The target is McbR, an HTH-type transcriptional regulator from Roseovarius, or possibly one domain of it: MNDRKTGATLPDFQPRRRMSDLDHVYSQLSRSIMMGEFVPGQKLKLKELAEVFDTSQMPVREALSRLVVSHVLEAAPRKSVTVPQVDAKRLEDLISIRIDLECKALRLVASEPNQPLADDLEAINSTMDKEAARTKPSIKNYLAINHEFHFSIYERSGNPDLTSIIEILWLRYGPLLNLLRNNSLNFAKHDHHEKIIRAVRIGNPDLGVEGLTGDLMEAAVVIKNALEP

The starting binder is a 120-residue nanobody, numbered sequentially: EVQLVESGGGLVQPGGSLRLSCAASGFVFRLYSMAWFRQAPGKEREFVAESKTDGSTKYGASVVGRFTMSRDDSKNTVYLQMNSLRAEDTAVYYCAARRPLGSIFLYEYWGQGTLVTVSS

Co-folded model of the target and the binder:
């Protein structure tokens, strides 16, 4: 009878000790897509991206492949990976799903009063107001703060599968946000975020859904107008 | 504008100690996980330490037991206390910040770095 010295145990594998090039490339591409930094139809060339990231082509290829599988980017066989074209139907299809799922997450978060989260959201919203009030507001900074506001809510839904799906929807929506680069950040700001913050503070899901729906639809109107010059 | 500004680098003897600081601005600091990375010439960037929003810390295998990370949310600052320094600790040390989501955004913001040289 063999004793523990001959037992079948797994080797003592080395833990990962660095951020992989793949993880870095994927994260940076994802951030840039969500912030509308790629033009609809833009070709994403492997060699050019590898040079920018100071990496070999393999981690770039794998990061792009992940985004194609998620339908965030497009590829045809033996062709460059491209940022999807955008139109009014794409906008309408994505925004309807976003409203359904993001309001589902918000209802879970706003089901009971949450003063600490409401305070955090208020702080983030104050940072957004400061950016919007600058002499030369940055669209990229504004969109990044807006992303932080929303995902601070969705992360608290207790449903990481829902949050992951919403993340993919925001990635797919990113090319539509590129259309905002020539528009003013000074579009009419209604108190939609204030409604969301209050809904979280007092535990009122219906008020939250009203605020979030208004927020997403107001942004969608601006994008739709940019599609119809 | 987001800024992460490292300070405290310099020349130190083997076996010596050094304390790095990273001052952050432009985001709601208490909501972010903060980390230190380092990069020696010709090498890939290496994870050093992370301070999560819940106060827990995590260290890279090469520095555990020698380096201590701390954060001060009231000052929007993180620190790295480096003891028992070795020649292989020579690198540019970077401060980084990420959202606590742990999803597709790993480290969104990076500092310019501060050079630590351990002369042998």
């Amino acid at each position: 009878m063999n004793d523990r010295k001959t037992g079948a145990t797994l080797p003592d594998f080395q833990p990962r000790r660095r951020m992989s090039d793949l993880d870095h490339v994927y994260s940076q591409l994802s951030r840039s897509i969500m912030m509308g930094e790629f033009v609809p139809g833009q070709k994403l060339k492997l060699k050019e991206l590898a040079e920018v990231f100071d990496t070999s082509q393999m981690p770039v290829r794998e990061a792009l492949s992940r985004l194609v599988v998620s339908h965030v980017l497009e590829a045809a066989p033996r062709k460059s990976v491209t940022v999807p074209q955008v139109d009014a139907k794409r906008l309408e299809d994505l925004i309807s799903i976003r409203i359904d799922l993001e309001c589902k997450a918000l209802r879970l978060v706003a089901s009971e009063p949450n003063q600490p989260l409401a305070d955090d959201l208020e702080a983030i919203n104050s940072t957004m107001d400061k950016e919007a009030a600058r002499t030369k507001p940055s669209i990229k900074n504004y969109l990044a703060i807006n992303h932080e506001f929303h995902f601070s809510i969705y992360e608290r839904s207790g449903n990481p599968d829902l949050t992951s799906i919403i993340e993919i929807l925001w990635l797919r929506y990113g090319p539509l946000l590129n259309l905002l680069r020539n528009n003013s950040l000074n579009f009419a700001k209604h108190d939609h975020h204030e409604k969301i913050i209050r809904a979280v503070r007092i535990g009122n899901p219906d008020l939250g859904v009203e605020g979030l729906t208004g927020d997403l639809m107001e942004a969608a109107v601006v994008i739709k107008n940019a599609l119809e010059p | 504008e987001v800024q992460l500004v490292e300070s405290g680098g310099g020349l130190v003897q083997p076996g010596g100690s050094l304390r790095l600081s990273c001052a952050a601005s432009g985001f709601v600091f208490r909501l972010y996980s903060m980390a230190w990375f380092r990069q020696a010439p010709g090498k890939e960037r290496e994870f050093v330490a992370e301070s999560k929003t819940d106060g827990s810390t995590k260290y890279g295998a090469s520095v555990v037991g020698r380096f201590t990370m701390s954060r001060d949310d009231s000052k929007n600052t993180v620190y790295l206390q480096m003891n028992s320094l070795r020649a292989e600790d020579t690198a540019v040390y970077y401060c980084a910040a990420r959202r606590p989501l742990g999803s597709i955004f790993l480290y969104e913001y990076w500092g310019q770095g501060t050079l630590v040289t351990v002369s042998s």

The site is largely helical and rich in acidic residues. From the binder's CDR1, V28, R30 and L31 meet target D120, A123 and I124, while Y32 reaches target E148. CDR3 spans target H147 to E155 and also touches target S27 and R31. All structures and binding outcomes here are computed, with no experiment behind them. Each variant is compared with its parent, the best design so far.

## I104->S

Binder I104, in CDR3, grazes target Y26 and E167. The I104->S variant is predicted to bind far less tightly than the parent. It cannot be placed reliably on the target, suggesting that this hydrophobic side chain matters more than its light contacts imply.

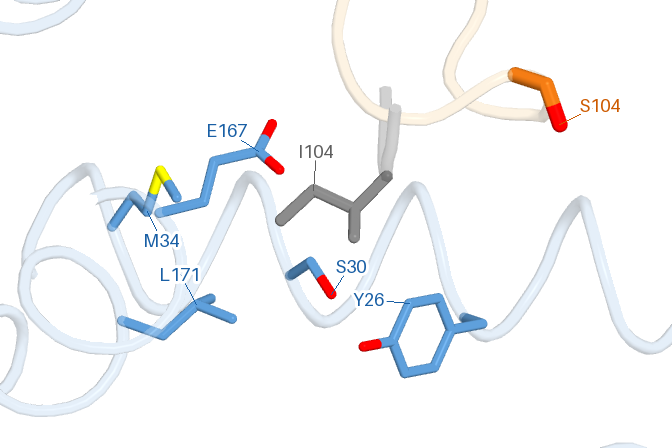
I104->S laid onto the parent's pose, with the old side chain gray, the new one orange, and target Y26, S30, M34, E167 and L171 blue. In every panel, a dashed line is a polar contact in that particular model; some don't hold up in repeat predictions, and the text doesn't count them.

## K52->P

Binder K52, in CDR2, has no stable contact with the target. In predicted binding, K52->P is an improvement, and it becomes the parent. Proline makes no lasting contact either, but in CDR3 the backbones of S103 and I104 gain hydrogen bonds to target E167, and L101 meets target E148. The effect looks indirect, perhaps through how the loops sit against each other.

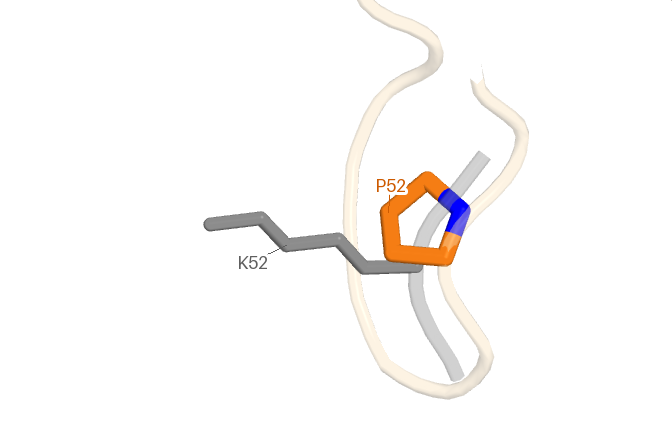
K52->P, with no target residue near enough to draw.

## L31->F

Binder L31, in CDR1, rests against target D120 and I124. Following L31->F, the binder is expected to hold the target far more weakly. No convincing pose emerges, possibly because a rigid ring cannot fit the space that leucine occupies.

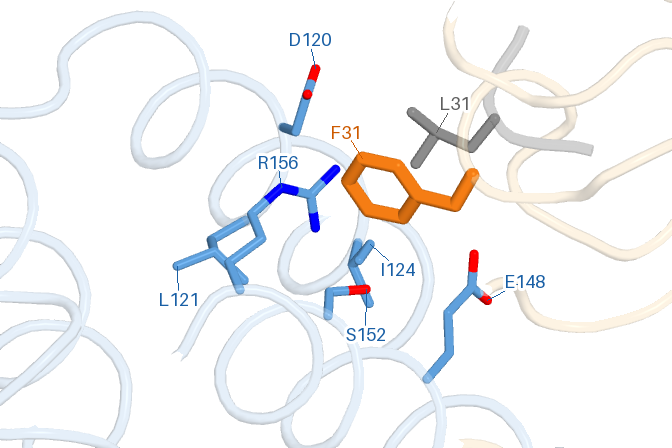
L31->F among target D120, L121, I124, E148, S152 and R156.

## L106->P

Binder L106, in CDR3, lies against target D23 and S27, and its backbone hydrogen-bonds to S27. The modelled complex bearing L106->P is much looser than the parent's. Its placement is uncertain. Proline lacks an amide hydrogen and restricts the backbone, so it may disrupt that bond or the loop's shape.

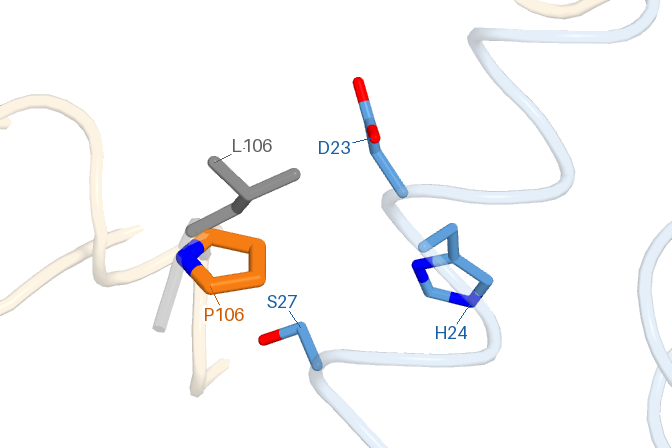
L106->P laid onto the parent's pose, beside target D23, H24 and S27.

## Y109->L

Binder Y109, in CDR3, leans on target R31 and hydrogen-bonds to it. Y109->L underperforms the parent in predicted binding. Leucine only brushes R31, and despite new contacts elsewhere, binder I104, F105 and E108 lose their packing against target S30, H147 and R31, respectively. Tyrosine's ring and hydroxyl probably suit the arginine better and help seat the loop.

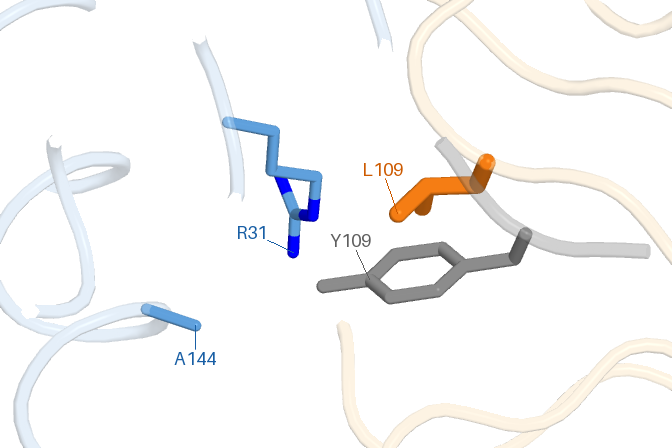
Y109->L near target R31 and A144.

## R98->I

Binder R98, at the base of CDR3, makes no persistent target contact. Once R98->I is made, the computed interaction is strengthened, and this variant becomes the parent. Isoleucine also stays off the target, but binder Y107 now packs against target A144 and hydrogen-bonds to its backbone and to H147. Binder E44 leaves the like-charged target D21, while I104 and L106 give up some packing. A β-branched residue here may settle CDR3 in a more favorable position.

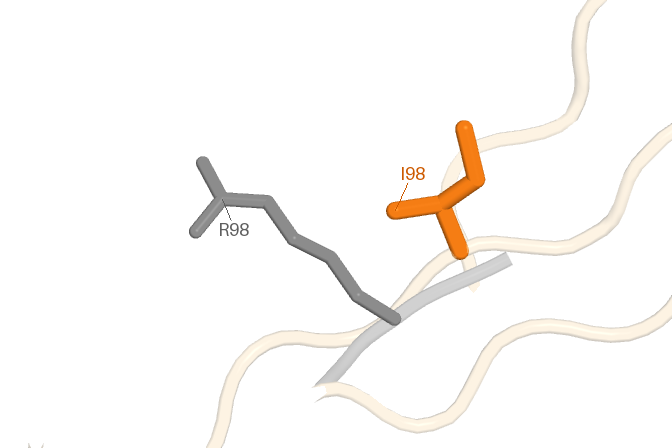
R98->I, with no target residue within drawing range.

## V28->F

Binder V28, in CDR1, sits against target A123 and I124. The V28->F variant is predicted to bind much less tightly than the parent. The model finds no dependable arrangement for the pair. Valine probably lies too close to the helix to leave room for a phenyl ring.

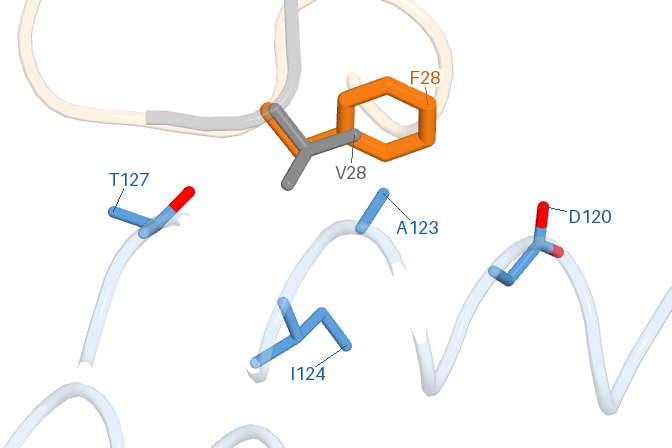
V28->F beside target D120, A123, I124 and T127.

## G102->H

Binder G102, in CDR3, skims target E155 and E167. For predicted binding, G102->H is neither a gain nor a loss, so the parent stays. Histidine lightly touches the same glutamates and target T163. Elsewhere contacts are traded: the backbone of binder L106 gains a hydrogen bond to target R31, for example, while that of S103 loses its bond to E167. There appears to be room for this side chain, but little reward.

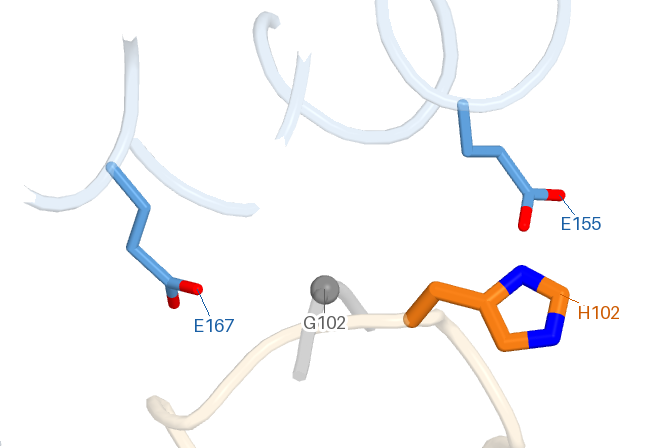
G102->H near target E155 and E167.

## Y32->V

Binder Y32, in CDR1, lies against target E148 and hydrogen-bonds to it. With Y32->V, the binder is expected to bind less tightly than the parent. Valine makes no sustained contact and the pose shifts, with binder I104 leaving target Y26 and L171 for R31, and F105 leaving target M34. Tyrosine's reach to E148 seems to help hold the whole binder in register.

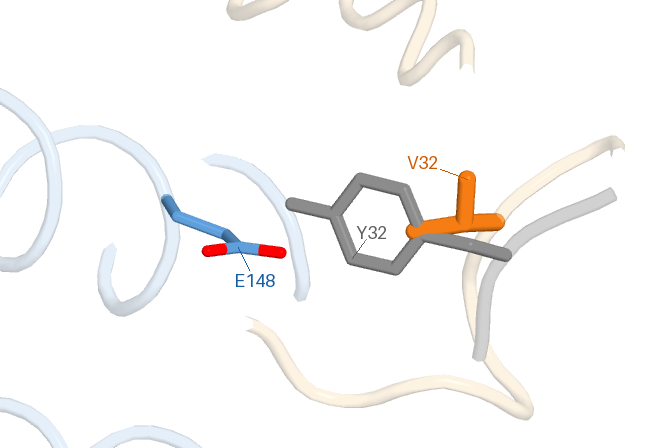
Y32->V opposite target E148.

## R30->A

Binder R30, in CDR1, forms a salt bridge with target D120. The modelled complex carrying R30->A is looser than the parent's. Alanine has no steady partner and the other contacts hold, so the lost charge pair is the likely cause.

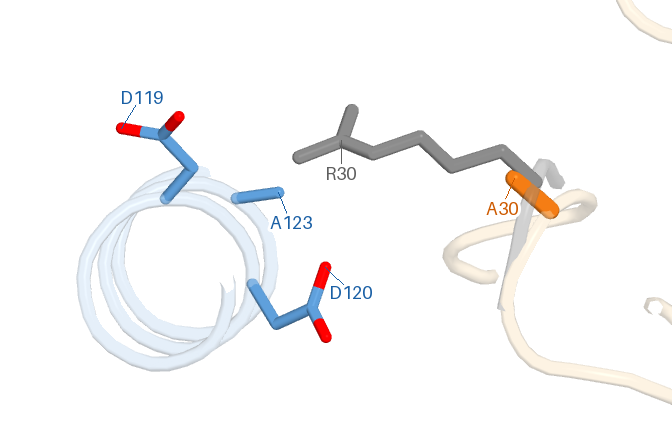
R30->A near target D119, D120 and A123.

## Y107->H

Binder Y107, in CDR3, packs against target A144 and E148, and hydrogen-bonds to their backbones and to H147. Y107->H outperforms the parent in predicted binding and is carried forward. Histidine keeps the packing and the bond to H147, and now also lies against H147 itself. The backbone bonds go, as does the contact of binder I104 with target Y26. The smaller polar ring may fit more snugly, though the contacts alone do not explain the gain.

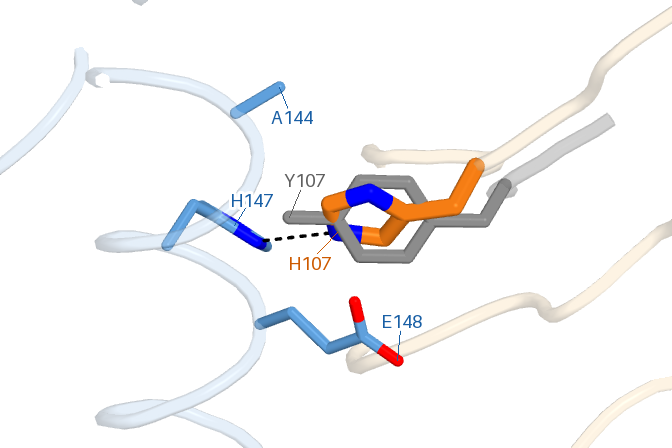
Y107->H against target A144, H147 and E148.

## L101->Y

Binder L101, in CDR3, nestles against target E148 and F151. Once L101->Y is made, the computed interaction is severely undermined. Tyrosine touches more of the target, adding H147 and E155, but binder H107 loses its packing with E148 and F105 trades target M35 for S30 and L171. The larger, hydroxyl-bearing side chain may push its neighbors out of place.

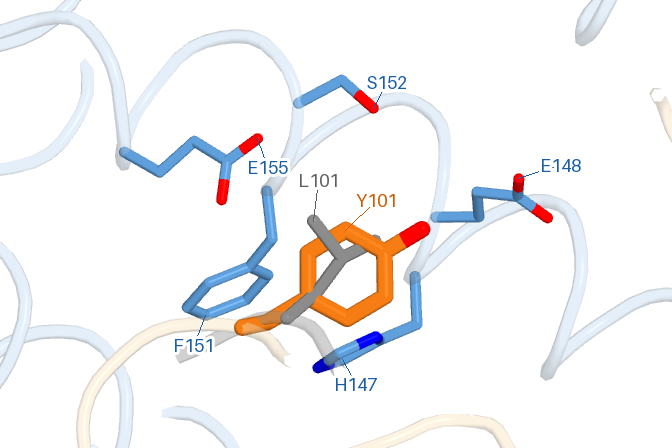
L101->Y among target H147, E148, F151, S152 and E155.

## L101->D

The same binder leucine, against target E148 and F151, now becomes aspartate. The L101->D variant is predicted to bind far less tightly than the parent. The packing disappears and the carboxylate sits near target E155, where repulsion is likely. Taken with the tyrosine result, this suggests a need for a nonpolar side chain of moderate size.

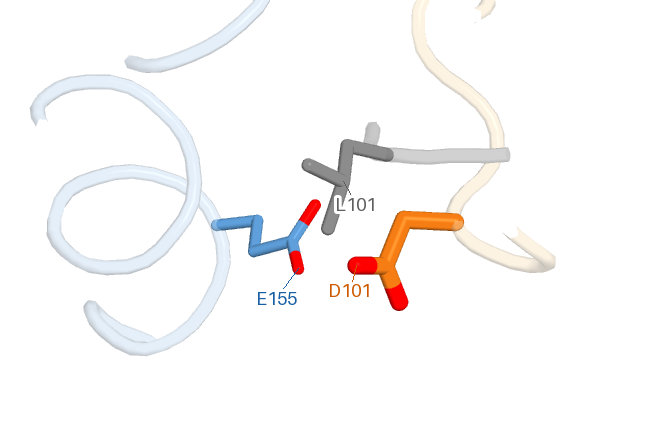
L101->D near target E155, with the parent laid onto the variant's pose.

## F27->L

Binder F27, in CDR1, makes only glancing contact with target T127. In predicted binding, F27->L is level with the parent, which is retained. Leucine touches T127 just as lightly, and the backbone of binder E1 gains a hydrogen bond to target E131. Either hydrophobic residue seems adequate at this edge of the site.

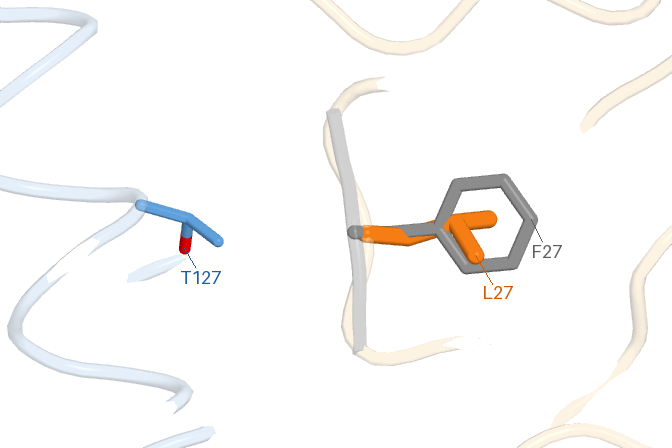
F27->L beside target T127.

## Y32->R

Binder Y32, with its packing and hydrogen bond to target E148, is now replaced by arginine. Following Y32->R, the binder is expected to bind far more weakly than the parent. No trustworthy pose results, even though arginine could in principle pair with the glutamate. Since valine also loses ground, tyrosine's particular combination of ring and hydroxyl probably counts for more than complementary charge.

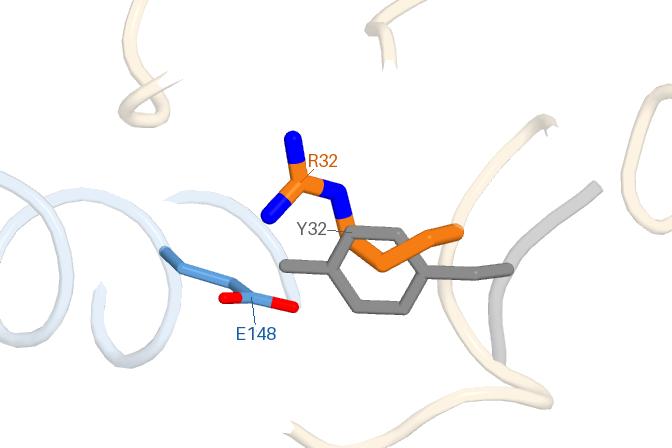
Y32->R opposite target E148.

## What the target favors

The best design carries K52->P, R98->I and Y107->H, and has a confidently modelled interface with far better predicted binding than the start: EVQLVESGGGLVQPGGSLRLSCAASGFVFRLYSMAWFRQAPGKEREFVAESPTDGSTKYGASVVGRFTMSRDDSKNTVYLQMNSLRAEDTAVYYCAAIRPLGSIFLHEYWGQGTLVTVSS

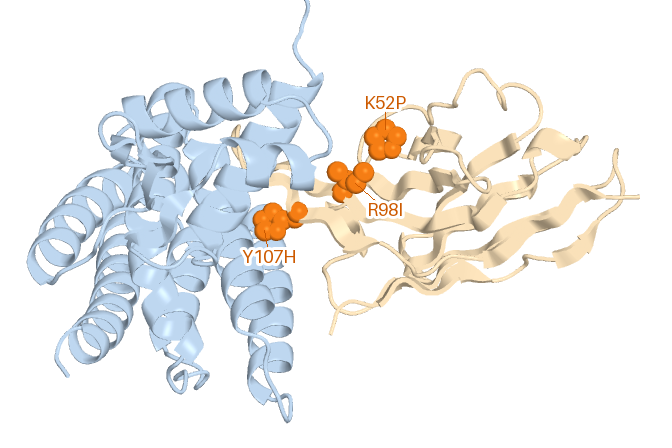
The final complex, with the target pale blue, the binder pale orange and the mutated side chains as orange spheres.

In CDR1, the predictions favor compact aliphatic residues at binder positions 28 and 31 against the helix bearing target I124, arginine at 30 for target D120, and tyrosine at 32 for target E148.

In CDR3, they favor leucine at 101 against target F151, isoleucine at 104 against E167 and L171, and histidine at 107 beside A144, H147 and E148. Tyrosine is preferred to leucine at 109, although it has no steady contact in the final model. That model also pairs binder R99 with target E148 and binder E108 with target R31, sets F105 against target M34 and M35, and bonds the backbone of residues 102 to 104 to target E155 and E167. R99, F105 and E108 were not varied. Away from the contact surface, proline at 52 and isoleucine at 98 help, probably by positioning the loops.

The predictions argue against the bulky rings tried at 28, 31 and 101, an acid next to target E155, proline at 106, and trimming away the side chains at 30, 32 or 104. Arginine is no substitute for Y32, whereas positions 27 and 102 tolerate the changes tried.